Client: The target is 5-formyltetrahydrofolate cyclo-ligase from Pasteurellaceae: MLFDSLEPTGSRTTTDSGTSGLVMYSHSITHSITEQRQRIRKEMRTLRKRLSPQQQAFAAQSIINPALDLLCDYQADRIGFYLPFEGEISPLELMQQIALLGKKCYVPVLHPFSANQLLFLEYHSDCLHTNRFGILQPRLDLRKVLPVSELEMLFVPLVACDKNANRIGMGGGFYDRTLSQSPHLVSVGLAHRFQQLDKLPIQPWDTPLNHLILGDCE

My starting minibinder is: GSKEDKKKLKEIFKKLLEEADEKDDDDDYFFFLLMLDTIYDNMDELFKHYSPKKIIKKLIEYVESQKDNFSEKVKEKFEKLLKVLKKFEKEIDD

In silico complex, binder last:
Amino acid sequence: MLFDSLEPTGSRTTTDSGTSGLVMYSHSITHSITEQRQRIRKEMRTLRKRLSPQQQAFAAQSIINPALDLLCDYQADRIGFYLPFEGEISPLELMQQIALLGKKCYVPVLHPFSANQLLFLEYHSDCLHTNRFGILQPRLDLRKVLPVSELEMLFVPLVACDKNANRIGMGGGFYDRTLSQSPHLVSVGLAHRFQQLDKLPIQPWDTPLNHLILGDCE
Amino acid sequence: GSKEDKKKLKEIFKKLLEEADEKDDDDDYFFFLLMLDTIYDNMDELFKHYSPKKIIKKLIEYVESQKDNFSEKVKEKFEKLLKVLKKFEKEIDD
């Protein structure tokens, strides 16, 4: 039931309209790429919100070993993360493991004056707060900002992805801008398995991630 | 002077955030509200590096640089915001 409508690889247009009048025309409308992406966002955010805390915990655990293997392969020492929001698969336990290896984790805060830009600060669990929108953020300390060019690997949140490592994010372009500013940055998407669709509607400026890691909620 | 200007700037941001319609589905508006909240939430840190006047100038520059990228549905909201910000900027001109 919950996942039946999330497998389409094409638009939901109907060419066979057996009903008359205005209802028929509304059901026949062909959806643009922008509209298709918004529908996917809505469906995936709904499914993520239905996950229980135990399902989220299993998923968060399931991504740790694959992520550590990638860190070893790339010998990455300065790693960017996101803080989980609205059912995003949580990297927090992974971040703890990485810190135990003597590596540094960085987490984002919005740039206060620049469109679609993130600042990255060294992660300290006792220096976080939840903003009025329910988003967990570090307190800004301008002395502790790491330039994006100094990150080596970035774990990226997403709403949906496909087998070619394309992604749909929240729509703000923050991670797209971050990745474009540092072309040497290794990008790793973290997703629940149900967030992977067969093929995403992509736009000309979309760039696929270097890697995807899919978590399992059971 | 700057202590009173800091209080005035905080109150302006608080009002803007309280009056915001968080149910608006426009992504540009939502991310702008996130930016305002980030400024408000970290304003004491920003004051260590920027005067209240400089903070409001930077916000005006941001909104003006992005206004043509905003959806038509939110452009009117941003025009009202610019008027408030520019009025306050003139009031703290020192």

Consultant: Every structure and binding outcome here is a computed prediction, not an experimental measurement.

Client: True or false: L33V + I39V would boost the binder's affinity for the target.

Consultant: False; predicted affinity stays level, so the starting design remains the parent. The smaller valines keep the same partners, V33 against target F133 and V39 against target P112. Contacts elsewhere shift toward target F113 and away from F133 and I135, perhaps cancelling out.

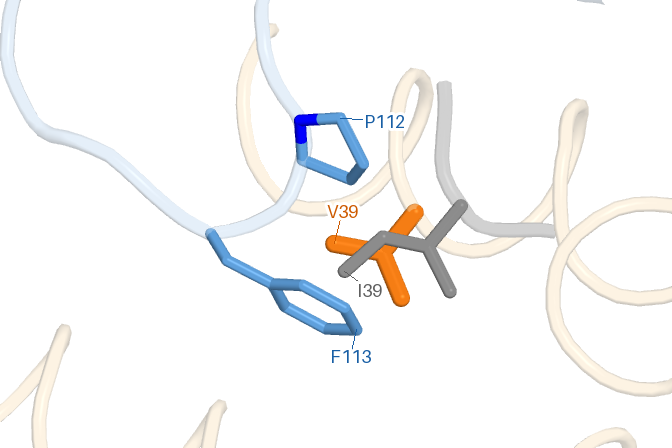
I39V beside target P112 and F113, with the old side chain gray, the new one orange and target residues blue. Each close-up shows one of several predicted models, with close polar atoms joined by dashes; only those that persist from model to model count as bonds in the text.

Client: Does E45W + Q66Y improve binding?

Consultant: No, predicted binding is far worse. Binder E45, in helix 2, lies along target L140 and D141 and hydrogen-bonds to the L142 backbone. Tryptophan touches both leucines but loses that bond. Binder Y66 adds contacts with target F174 and the N116 backbone, yet the pose shifts and binder L34 and I39 lose hydrophobic contacts. The bulky rings may be unseating the binder.

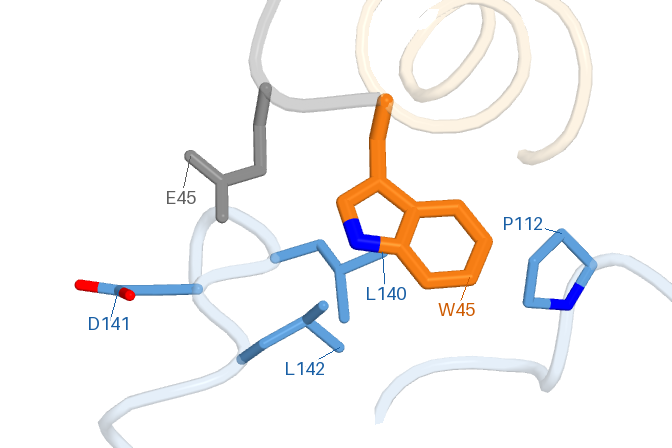
E45W with target P112, L140, D141 and L142.

Client: I'm tempted to drop L33I + D37N + E45Q from the panel. Would I miss a better binder?

Consultant: No, drop it; predicted binding declines. Binder I33 still meets target F133, and N37 still meets R132 and F133, though without a negative charge beside the arginine. Q45 loses the backbone bond and only grazes target L140 and L142. Either lost carboxylate could matter.

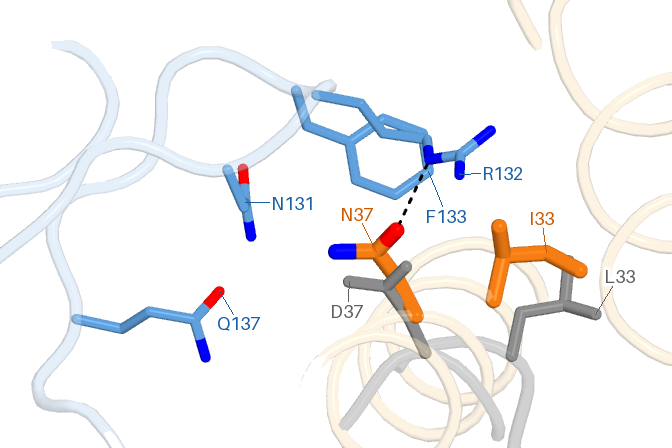
D37N and L33I near target N131, R132, F133 and Q137.

Client: Give me a call on E22D + F30L + Y50I: keep, cut, or indifferent?

Consultant: Cut; predicted binding worsens sharply. In the parent, loop residue E22 and helix 2 residue F30 touch target F133, while loop residue Y50 touches target F113. The mutant has no reliable placement, so its contacts can't be read. Losing aromatic partners for both exposed phenylalanines is a plausible cause.

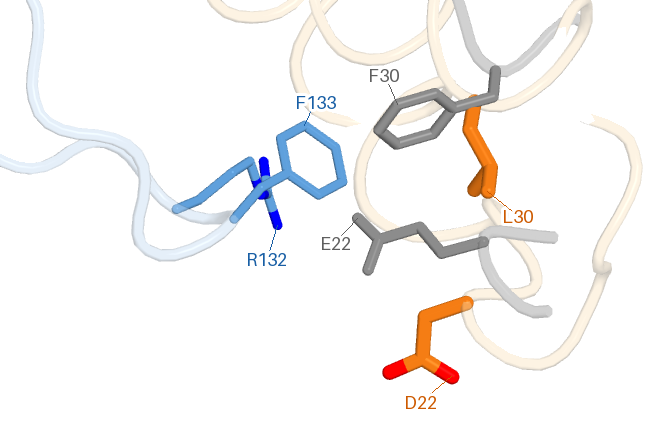
F30L and E22D near target R132 and F133.

Client: Is L17Y + K58F worse at binding than the parent?

Consultant: Yes, it is predicted to be worse. In helix 1, Y17 keeps leucine's contact with target R132 and adds a hydrogen bond through its own backbone. In helix 3, F58 rests against target F113, as lysine does. These contacts don't explain the decline.

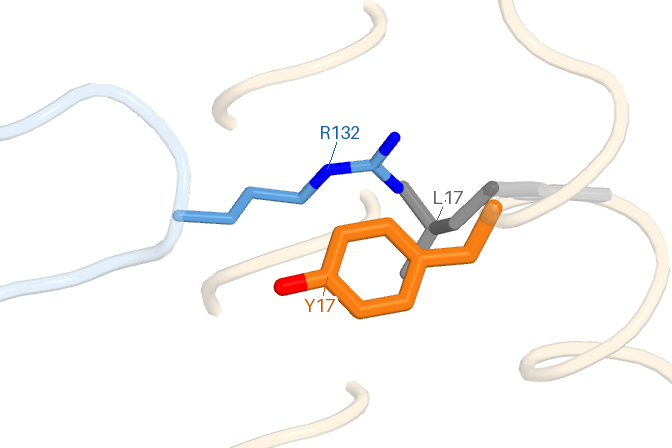
L17Y beside target R132.

Client: Would you expect F31Q + E45T to loosen the binder's hold?

Consultant: Yes, in the model it loosens. Binder F31 spreads its ring across target M170, G171, G172 and F174, whereas polar glutamine reaches only G172 and F174. Short T45 just brushes target L140, with no bond to L142. Both ends of helix 2 lose contact, so either mutation could be responsible.

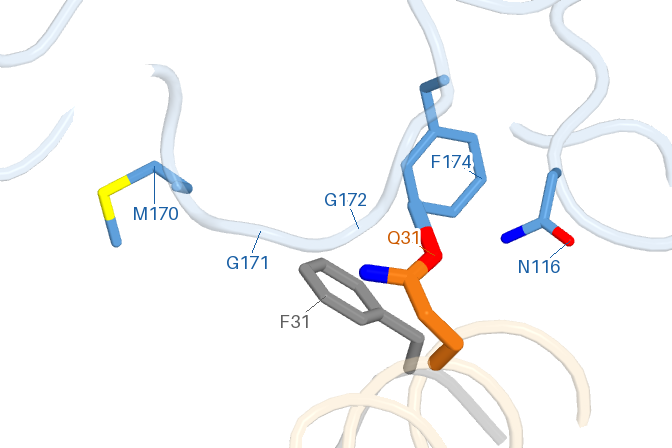
F31Q with target N116, M170, G171, G172 and F174.

Client: True or false: E45N would raise affinity.

Consultant: False; computed affinity goes down. Asparagine hydrogen-bonds to the backbone of target L140 instead of L142 and no longer lies along L140 and D141. Removing the like charge beside D141 is evidently not enough. I infer that glutamate's reach and its bond to L142 matter more, since the tryptophan, glutamine and threonine mutants also lack that bond.

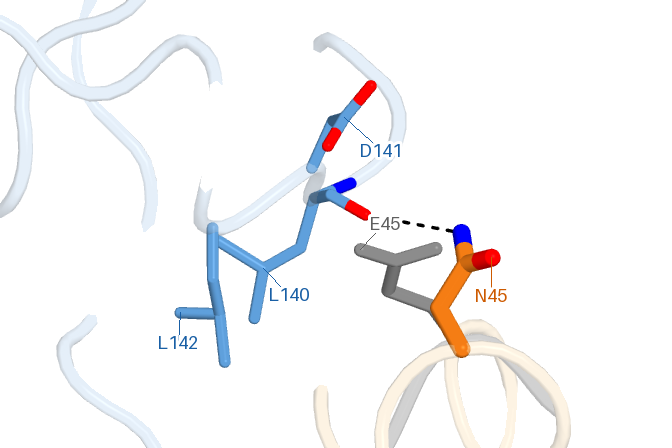
E45N with target L140, D141 and L142.

Client: Does D27T + L34G improve binding?

Consultant: No, the prediction is weaker binding. Binder L34 nestles among target L110, F133 and I135, which glycine leaves almost untouched. Glycine also tends to destabilize helices. Binder T27 trades faint contacts with target Q38 and M170 for one with L2, apparently too little to compensate.

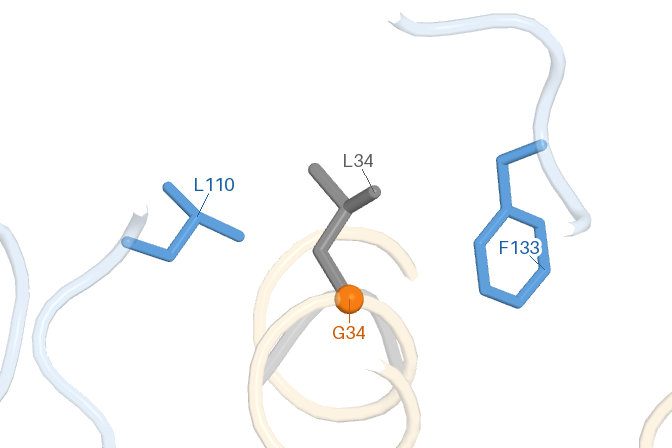
L34G near target L110 and F133, with the old binder overlaid on the new pose.

Client: If I skip D41E + H49Y, do I miss a better binder?

Consultant: No, it is predicted to bind about the same, so the parent stays. Binder E41 preserves aspartate's hydrogen bond to target H129 and also touches N131. Binder Y49 leans on target L142, just as histidine does. Both seem to do the old jobs.

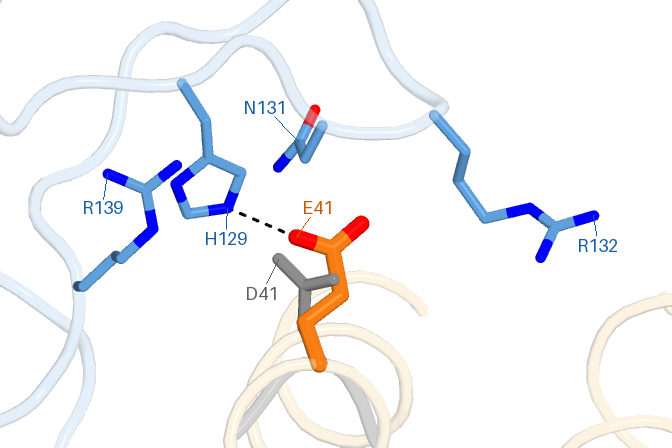
D41E with target H129, N131, R132 and R139.

Client: Keep, cut, or indifferent on L34Y + T38A + Q66Y?

Consultant: Cut; modelled binding worsens. Binder Y34 retains target F133 and I135 and hydrogen-bonds to Q137, but gives up L110. A38 contacts that leucine, which threonine only skims. Binder Y66 leaves target A115 for N116 and F174. Both mutants carrying Y66 fare badly, making it a suspect, though neither isolates it.

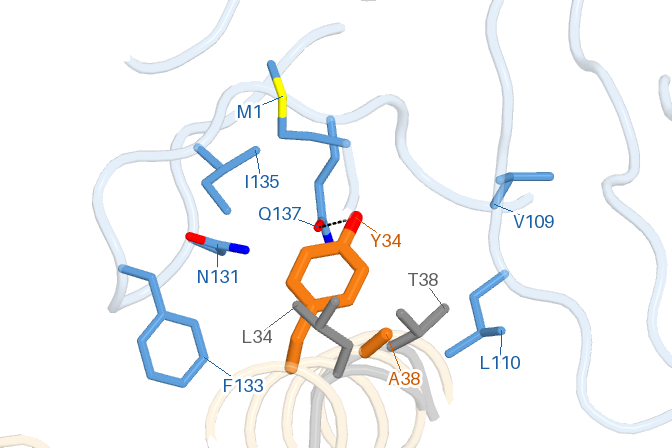
L34Y and T38A near target V109, L110, F133, I135 and Q137.

Client: Is D28E + M35K + D41E worse than the parent?

Consultant: No, it is predicted to be better and becomes the new parent. Binder K35 keeps methionine's contact with target P112 and adds hydrogen bonds to the H111 and S114 backbone. Lysine suits such a loop, offering a hydrocarbon stem and a tip that donates to carbonyls. Binder position 28 has no lasting contact before or after, and E41 loses its bond to target H129. K35 is the likeliest contributor, but the pose also shifts.

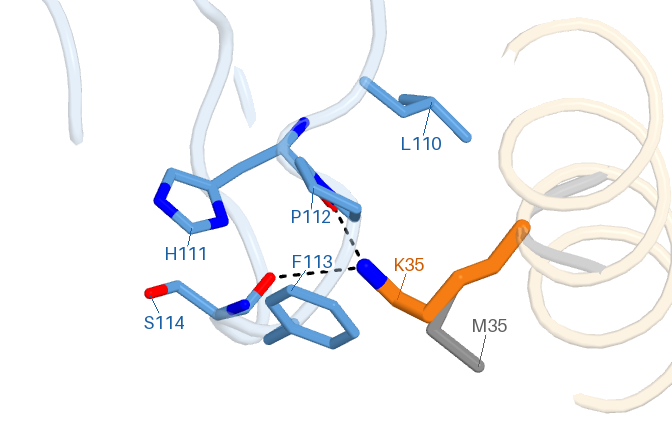
M35K beside target L110 through S114, with the old binder overlaid on the new pose.

Client: Would you expect K14E + Y29S to loosen the hold?

Consultant: No, the modelled hold tightens, and both mutations carry forward. Neither position, in helices 1 and 2, touches the target consistently before or after, so any effect is probably indirect. The pose moves, bringing binder T38 onto target L110 and binder L59 and Y62 onto F113. Meanwhile, binder L34 leaves target I135, and K35 leaves P112.

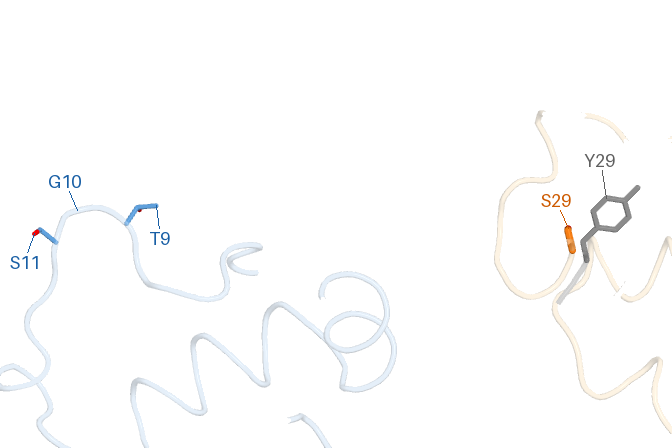
Y29S near target T9, G10 and S11.

Client: True or false: L34Y + N42Q would boost affinity.

Consultant: True, predicted affinity goes up, giving a new parent. Binder Y34 keeps leucine's partners, target L110 and F133, extends to L2, F3 and I135, and hydrogen-bonds to Q137. Binder Q42 bonds to the backbone of target L110 instead of L140, while touching P112 and L140. Binder E41 also gains a bond to Q137, although K35 loses its bond to S114. Y34 appears in an earlier weaker mutant too, so its value may depend on the surrounding residues.

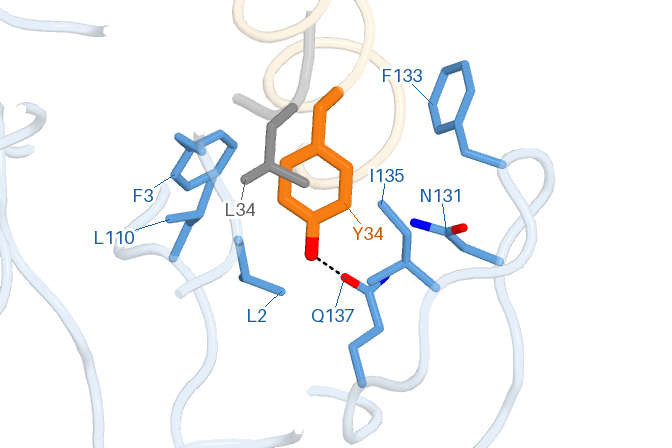
L34Y among target L2, F3, L110, N131, F133, I135 and Q137.

Client: Does I39L improve binding?

Consultant: Yes, by prediction, and it joins the parent. Binder I39 now scarcely reaches target P112, whereas leucine sits against the ring. Branching farther from the backbone probably suits the current pose. Binder E14 also gains a salt bridge with target R132, and K35 a bond to the P112 backbone, while Y34 loses target F133 and I55 loses F113.

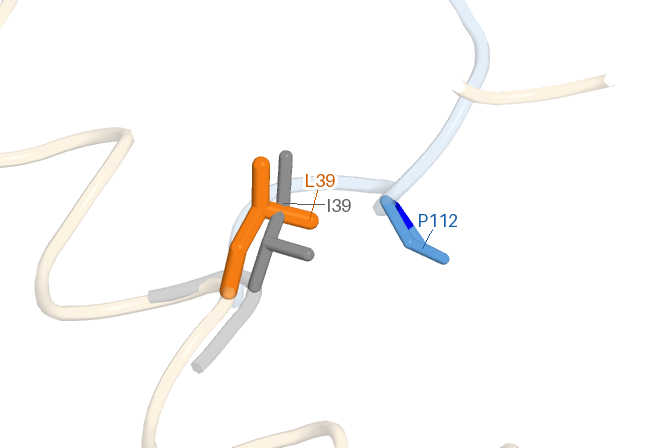
I39L beside target P112.

Client: I'm tempted to drop L59I + Q66M. Would I miss a better binder?

Consultant: No, predicted binding is about the same, so the parent stands. In helix 3, I59 meets target F113 and M66 meets A115, like the residues they replace. A new contact between binder E28 and target L6 brings no evident benefit.

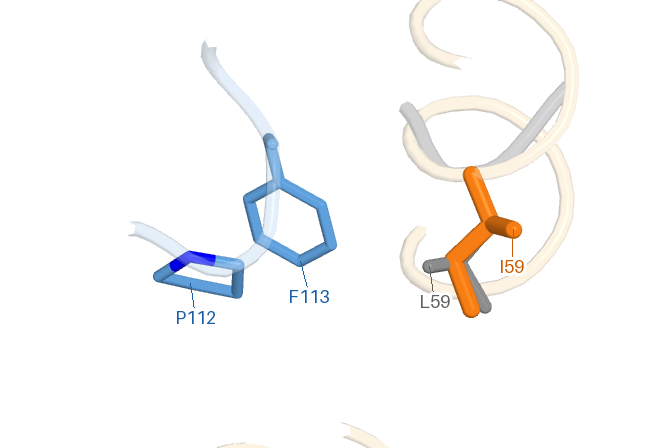
L59I near target P112 and F113.

Client: Which design is best overall?

Consultant: The one carrying K14E + D28E + Y29S + L34Y + M35K + I39L + D41E + N42Q. It is predicted to bind far better than the start, with a confidently modelled interface: GSKEDKKKLKEIFEKLLEEADEKDDDDESFFFLYKLDTLYEQMDELFKHYSPKKIIKKLIEYVESQKDNFSEKVKEKFEKLLKVLKKFEKEIDD

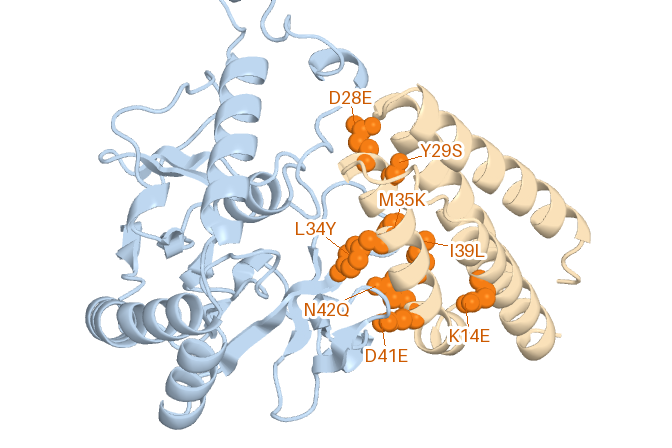
The final complex, with the target pale blue, the binder pale orange and side chains that differ from the start as orange spheres.

Client: What does this target want from a binder?

Consultant: The predictions favor a helix 2 that covers exposed hydrophobic loops and bonds to their backbone. Binder F30 and L33 cover target F133, F31 meets F3 and F174, and Y34 contacts L110 and I135 while bonding to Q137. Target P112 suits leucine at binder position 39, and F113 is covered by binder L46, K58, L59 and Y62.

Long polar side chains are favored for the backbone bonds: binder K35 to target H111 and P112, Q42 to L110, and E45 to L142. Acidic binder residues complete the interface, with E14 and D37 pairing with target R132, D27 with R45, and E41 with H129 and Q137.

The clearest thing to avoid is replacing E45, despite its acidic neighbor. On evidence from combined mutations, the predictions also disfavor glycine at 34, tyrosine at 66, and giving up the aromatic rings at 30, 31 and 50.